Engineer: The target is an archaeal VapC family toxin from a type II toxin-antitoxin system.

Target sequence: MYFIDSSIFLELYLMQDKWEDCEVLFQKIADSKLTAACSDFLIYSSIIVMETRAKEIERIKKFLVMIENLGGLRIIRPGLEEWKNATKTMKEENLDFDDALVISCMKANNIRDLISFDRHFDKVKEIRRIEPRGVL

Starting minibinder: MASRAARRGMSKAERAEDDLRYAKSRGLIGPFEKLLFRILIKALKRAIAAGLESSAQARRTEETLQDLNRESDRLRREYERLQ

The predicted pose of the binder on its target:
Amino acid sequence: MYFIDSSIFLELYLMQDKWEDCEVLFQKIADSKLTAACSDFLIYSSIIVMETRAKEIERIKKFLVMIENLGGLRIIRPGLEEWKNATKTMKEENLDFDDALVISCMKANNIRDLISFDRHFDKVKEIRRIEPRGVL
Amino acid sequence: MASRAARRGMSKAERAEDDLRYAKSRGLIGPFEKLLFRILIKALKRAIAAGLESSAQARRTEETLQDLNRESDRLRREYERLQ
Repeated sequence: MYFIDSSIFLELYLMQDKWEDCEVLFQKIADSKLTAACSDFLIYSSIIVMETRAKEIERIKKFLVMIENLGGLRIIRPGLEEWKNATKTMKEENLDFDDALVISCMKANNIRDLISFDRHFDKVKEIRRIEPRGVL
Repeated sequence: MASRAARRGMSKAERAEDDLRYAKSRGLIGPFEKLLFRILIKALKRAIAAGLESSAQARRTEETLQDLNRESDRLRREYERLQ
């Protein structure tokens, strides 16, 4: 099972450099050929970025419909315990809170593989960061 | 694009597929929208096969496909007008 951060959603939505790899990835998740997790806070943060860059409400609605129809996607909702553990990770790994919460959420759910373009995770020994092309 | 008569005989899923083929052939939708079309057409087909076409999720899927179709139709008409 893989964990997906917001960089993957945004790569496709905003047509960044590697959007094609993300398109293939999401198709596999939609078809349940690949199982992945993300967290509700990452969906939220992705939408904030989308709103900031282009206030296209109808397109944001379409993004949420896509999320609802990704058959292989599990949405994890961290509780306060995961938030507290994230503060320990901030100190131990010198990460900001958002990145530390990703780690805390992955650990609580026994997920070691992170699909992300964010190289800040490379210093975290307990996880393996993979770009979409490495999973395809 | 299938003719008007052929489209009247199509299921909702078949019409959505025809609209996607037409929009793609004209370059009128981007990659995010193309992916969304494909995902929703499959989701609608699964809902129909399972007898769930009246569910809340199937209705949302259908509404989104209709919005995508309308957007594609507007862009197609504008493209044809400029020819």

Analyst: Every structure and binding effect here is computed rather than measured, so however plausible, each remains a prediction.

Engineer: The first trial is L36D. In the binder's second helix, Leu36 rests against the target's Lys62 and Met66. What happens?

Analyst: It is predicted to bind much worse, with no reliable placement on the target. Burying a charge beside methionine is probably costly. We keep the starting sequence as the working design.

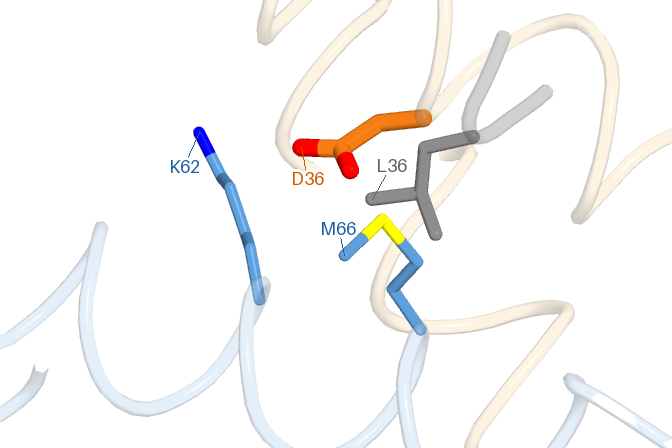
L36D beside Lys62 and Met66, with the old side chain gray, the new one orange and target residues blue. The close-ups each come from a single predicted structure, whose polar contacts are dashed; a bond that most other predictions lack is treated as absent in the text.

Engineer: What about K12M? Lys12, in our first helix, makes no lasting target contact.

Analyst: Computed binding goes up, and K12M joins the working design. Methionine makes no lasting contact either, so the interface doesn't explain the gain.

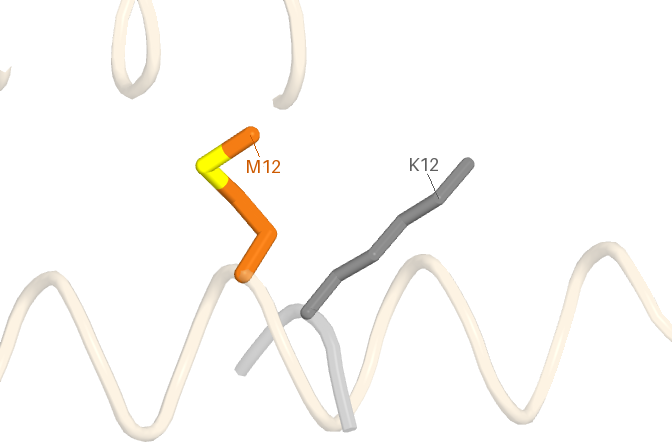
K12M, with no target residue close enough to show.

Engineer: E71V changes our third helix, where Glu71 forms a salt bridge with the target's Lys62.

Analyst: That is expected to be a weaker binder, so Glu71 stays. Valine has no steady partner, and losing the charge pair is the likely cost.

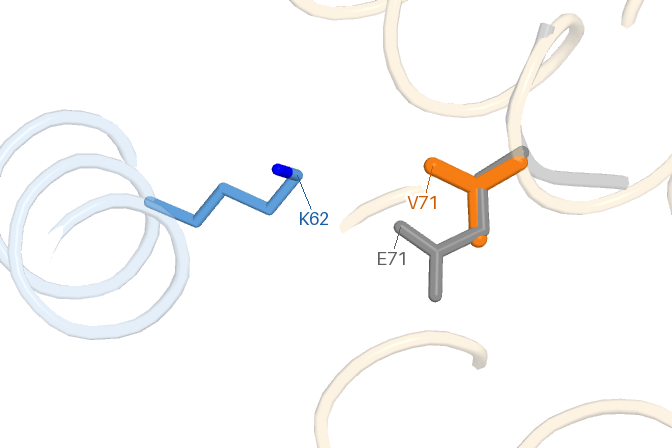
E71V near the target's Lys62.

Engineer: And L35K? Leu35, in our second helix, nestles against the target's Leu12, Glu23, Phe26 and Gln27.

Analyst: Computed binding drops sharply, with no dependable binding arrangement, so we retain leucine. This partly oily pocket probably tolerates a charge poorly, even with the target's Glu23 nearby.

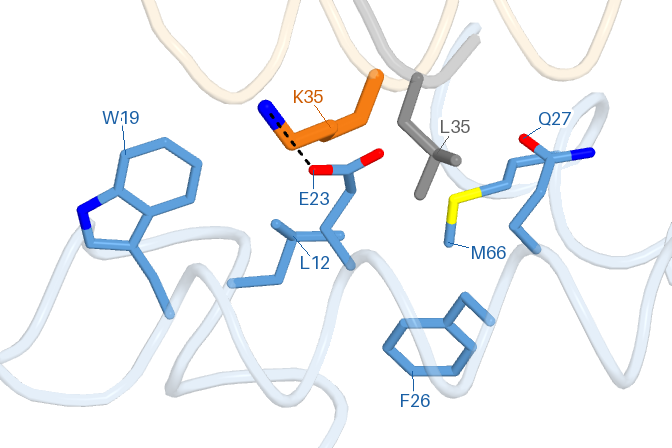
L35K among the target's Leu12, Trp19, Glu23, Phe26, Gln27 and Met66.

Engineer: Next is K42R+Q57R. Our second-helix Lys42 pairs with the target's Asp31. Our third-helix Gln57 touches its Glu68 and hydrogen-bonds to its Asn69.

Analyst: Predicted binding is about the same, and neither mutation is kept. Arg42 preserves the salt bridge and reaches the target's Gln27, while Arg57 finds no steady partner. A gain and a loss might cancel, but this trial cannot separate them.

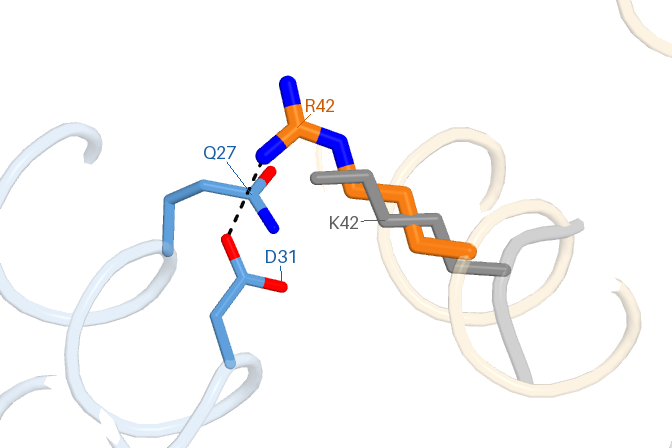
K42R beside the target's Gln27 and Asp31.

Engineer: How does R60Y fare? Arg60, in our third helix, makes a salt bridge to the target's Glu68.

Analyst: It is predicted to bind worse, so Arg60 remains. Tyrosine leans on the target's Val65, but the bridge goes, as do our Gln57's contacts. The new packing apparently cannot replace those interactions.

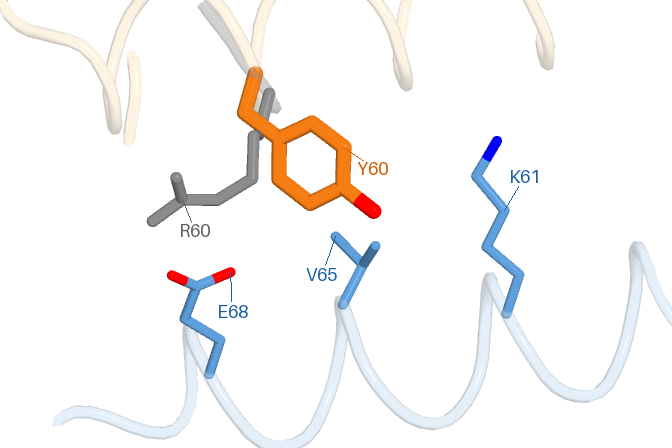
R60Y with the target's Lys61, Val65 and Glu68.

Engineer: What of A16S? Ala16 sits in our first helix without a steady target contact.

Analyst: We expect a stronger binder, and A16S is carried forward. Serine also stays clear of the target, so the contacts offer no reason.

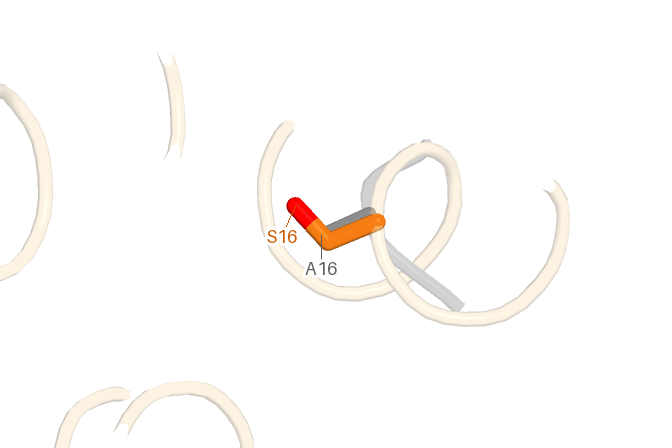
A16S, with no target residue near enough to draw.

Engineer: K42L returns to our Lys42, the salt-bridge partner of the target's Asp31.

Analyst: Computed binding goes down, and lysine stays. Leucine still touches Asp31, and our Arg46 gains a hydrogen bond to the backbone of the target's Ala30. A positive charge seems to matter here, which fits the earlier arginine variant holding level.

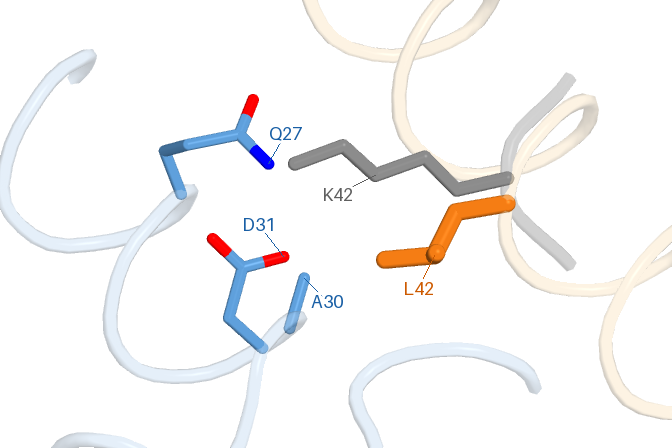
K42L near the target's Gln27, Ala30 and Asp31.

Engineer: Then L40D. Our second-helix Leu40 lies against the target's Val65 and Asn69.

Analyst: This is expected to be a far weaker binder, with no trustworthy docked position, and it is dropped. Aspartate would probably give up water without finding a compensating charge beside that valine.

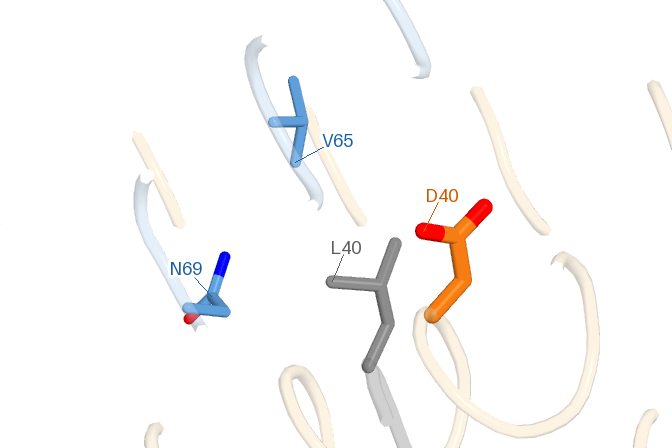
L40D laid onto the earlier design's pose, beside the target's Val65 and Asn69.

Engineer: And K34L? Lys34, also in our second helix, forms a salt bridge with the target's Glu23.

Analyst: The variant is predicted to bind worse, so we keep Lys34. Leucine only grazes Glu23, suggesting that lysine's reach and charge suit this spot.

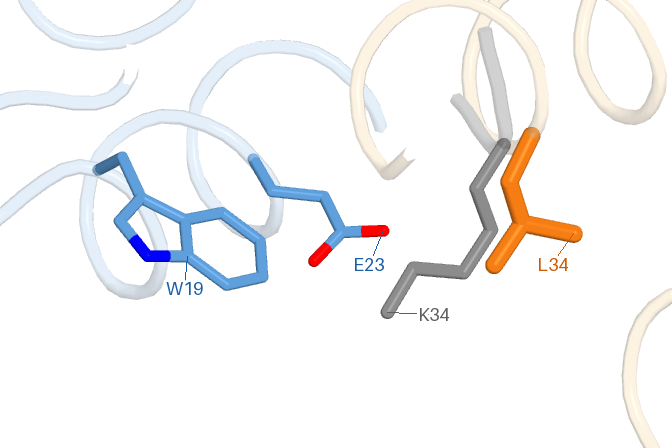
K34L near the target's Trp19 and Glu23.

Engineer: F32E replaces our second-helix Phe32, which sits among the target's Tyr13, Arg59, Lys62, Phe63 and Met66.

Analyst: Computed binding falls steeply, and Phe32 stays. Glutamate touches the target's Leu12 and Tyr13 and pairs with its Arg59, while our Glu33 switches from Arg59 to Lys62. Contact with the target's Phe63 and Met66 is lost at this position, and salt bridges seem a poor substitute for a buried ring.

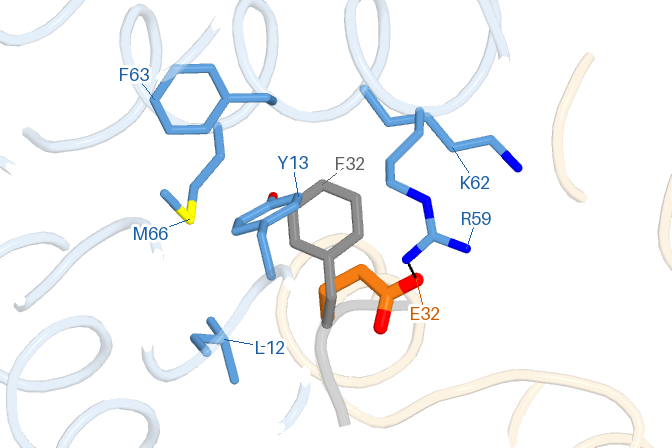
F32E among the target's Leu12, Tyr13, Arg59, Lys62, Phe63 and Met66.

Engineer: What does I39L do? In our second helix, Ile39 meets the target's Ala30, Met66 and Asn69.

Analyst: It gives a weaker predicted binder and is set aside. Leucine keeps only Ala30, and our Ala43 and Gln57 lose their links to the target's Asn69. Both side chains are hydrophobic, so shape probably makes the difference.

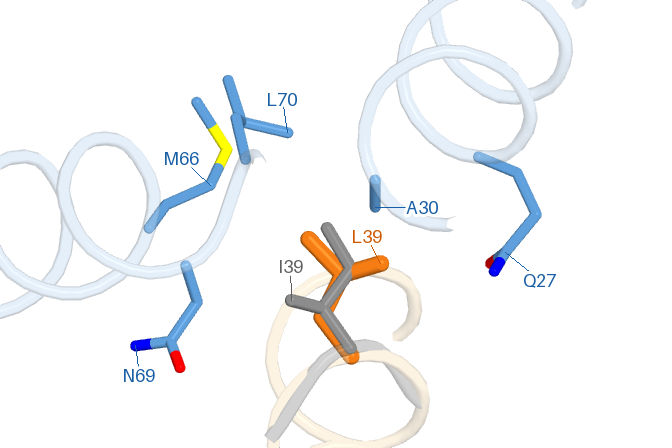
I39L with the target's Gln27, Ala30, Met66, Asn69 and Leu70.

Engineer: L36V revisits our Leu36, which rests against the target's Lys62 and Met66.

Analyst: It is predicted to bind better and enters the working design. Valine keeps Met66, which our Leu35 now touches too, while our Thr64 and Glu71 engage the target's Lys62. A smaller side chain may let its neighbours settle closer, provided it stays nonpolar, unlike the earlier aspartate.

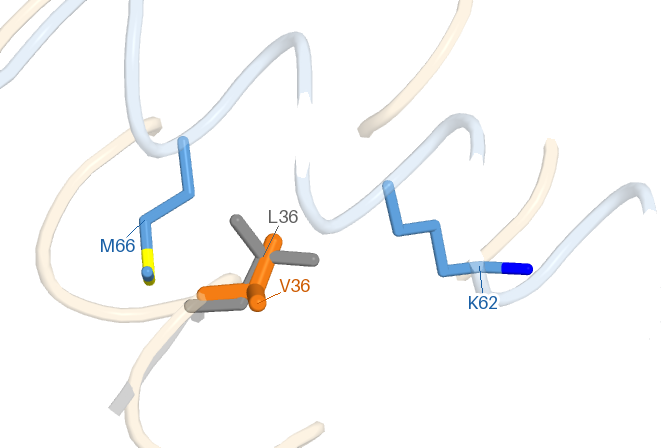
L36V beside the target's Lys62 and Met66.

Engineer: Now D67W. Our third-helix Asp67 lies near the target's Glu58, a like charge.

Analyst: Computed binding goes down, so Asp67 remains. Tryptophan hydrogen-bonds to Glu58 and touches the target's Lys61 and Lys62, but our Leu35, Val36 and Ile39 all lose the target's Met66. Our Glu71 also ends up near Glu58. The bulky ring may push the binder off its hydrophobic seat.

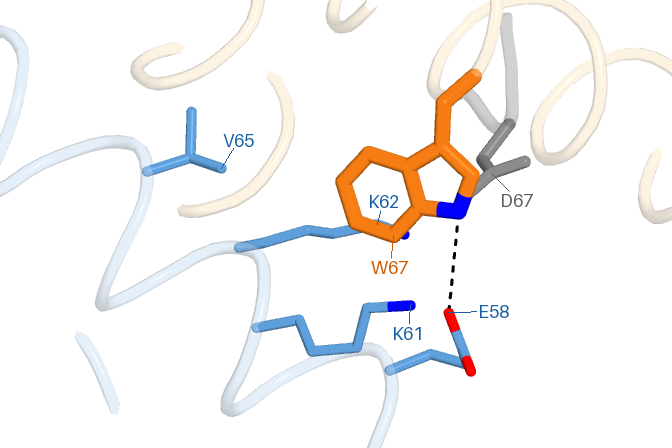
D67W with the target's Glu58, Lys61, Lys62 and Val65.

Engineer: How about T64V+R70E, both in our third helix? Thr64 touches the target's Lys62, while Arg70 has no steady partner.

Analyst: Together they are expected to make a stronger binder, and both are adopted. Val64 contacts the target's Lys62 and Val65, Glu70 has no lasting contact, and our Glu63 gains a salt bridge to the target's Lys61. Nonpolar packing or added negative charge near those lysines could help, but neither mutation can be credited alone.

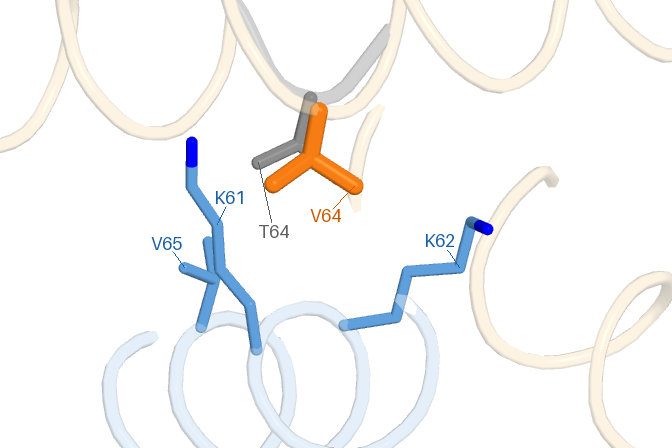
T64V near the target's Lys61, Lys62 and Val65.

Engineer: And A43Y? Our second-helix Ala43 touches the target's Asn69.

Analyst: It is predicted to bind worse, so alanine stays. Tyrosine still meets Asn69, and our Lys42 and Gln57 add contacts with the target's Asp31 and Glu68 backbone, respectively. The contacts don't account for the decline.

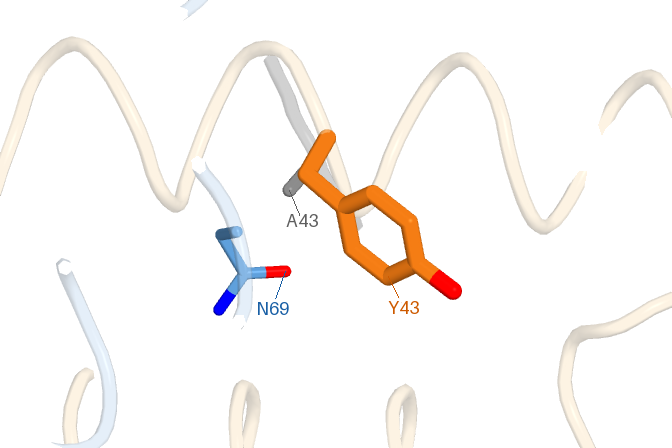
A43Y beside the target's Asn69.

Engineer: Which design comes out best?

Analyst: The one carrying K12M+A16S+L36V+T64V+R70E, which is predicted to bind far better than the start, with a confidently modelled interface.

Final sequence: MASRAARRGMSMAERSEDDLRYAKSRGLIGPFEKLVFRILIKALKRAIAAGLESSAQARRTEEVLQDLNEESDRLRREYERLQ

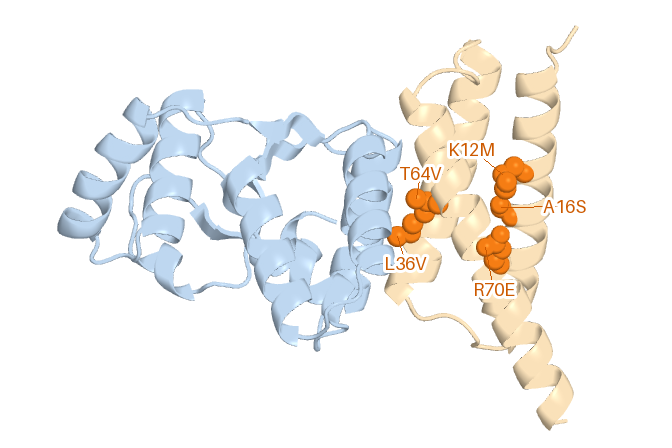
The final complex, with the target pale blue, the binder pale orange and side chains changed from the start as orange spheres.

Engineer: What does this target want from a binder?

Analyst: The predictions favor a hydrophobic face on the binder's second helix, centred on the target's Met66. That means aromatic Phe32, Leu35, compact Val36 and beta-branched Ile39, with Leu40 covering the target's Val65. The third helix's Val64 also meets Val65, though its own benefit is unproven.

Around that core, they favor complementary charges: binder Lys34 to target Glu23, Lys42 to Asp31, Arg60 to Glu68, and Glu71 to Lys62. They also favor Met12 and Ser16 in the binder's first helix, for reasons the contacts leave open.

Above all, they argue against charges at binder positions 32, 35, 36 and 40. They also discourage trading those salt bridges for uncharged side chains, or placing bulky rings at binder positions 43 and 67.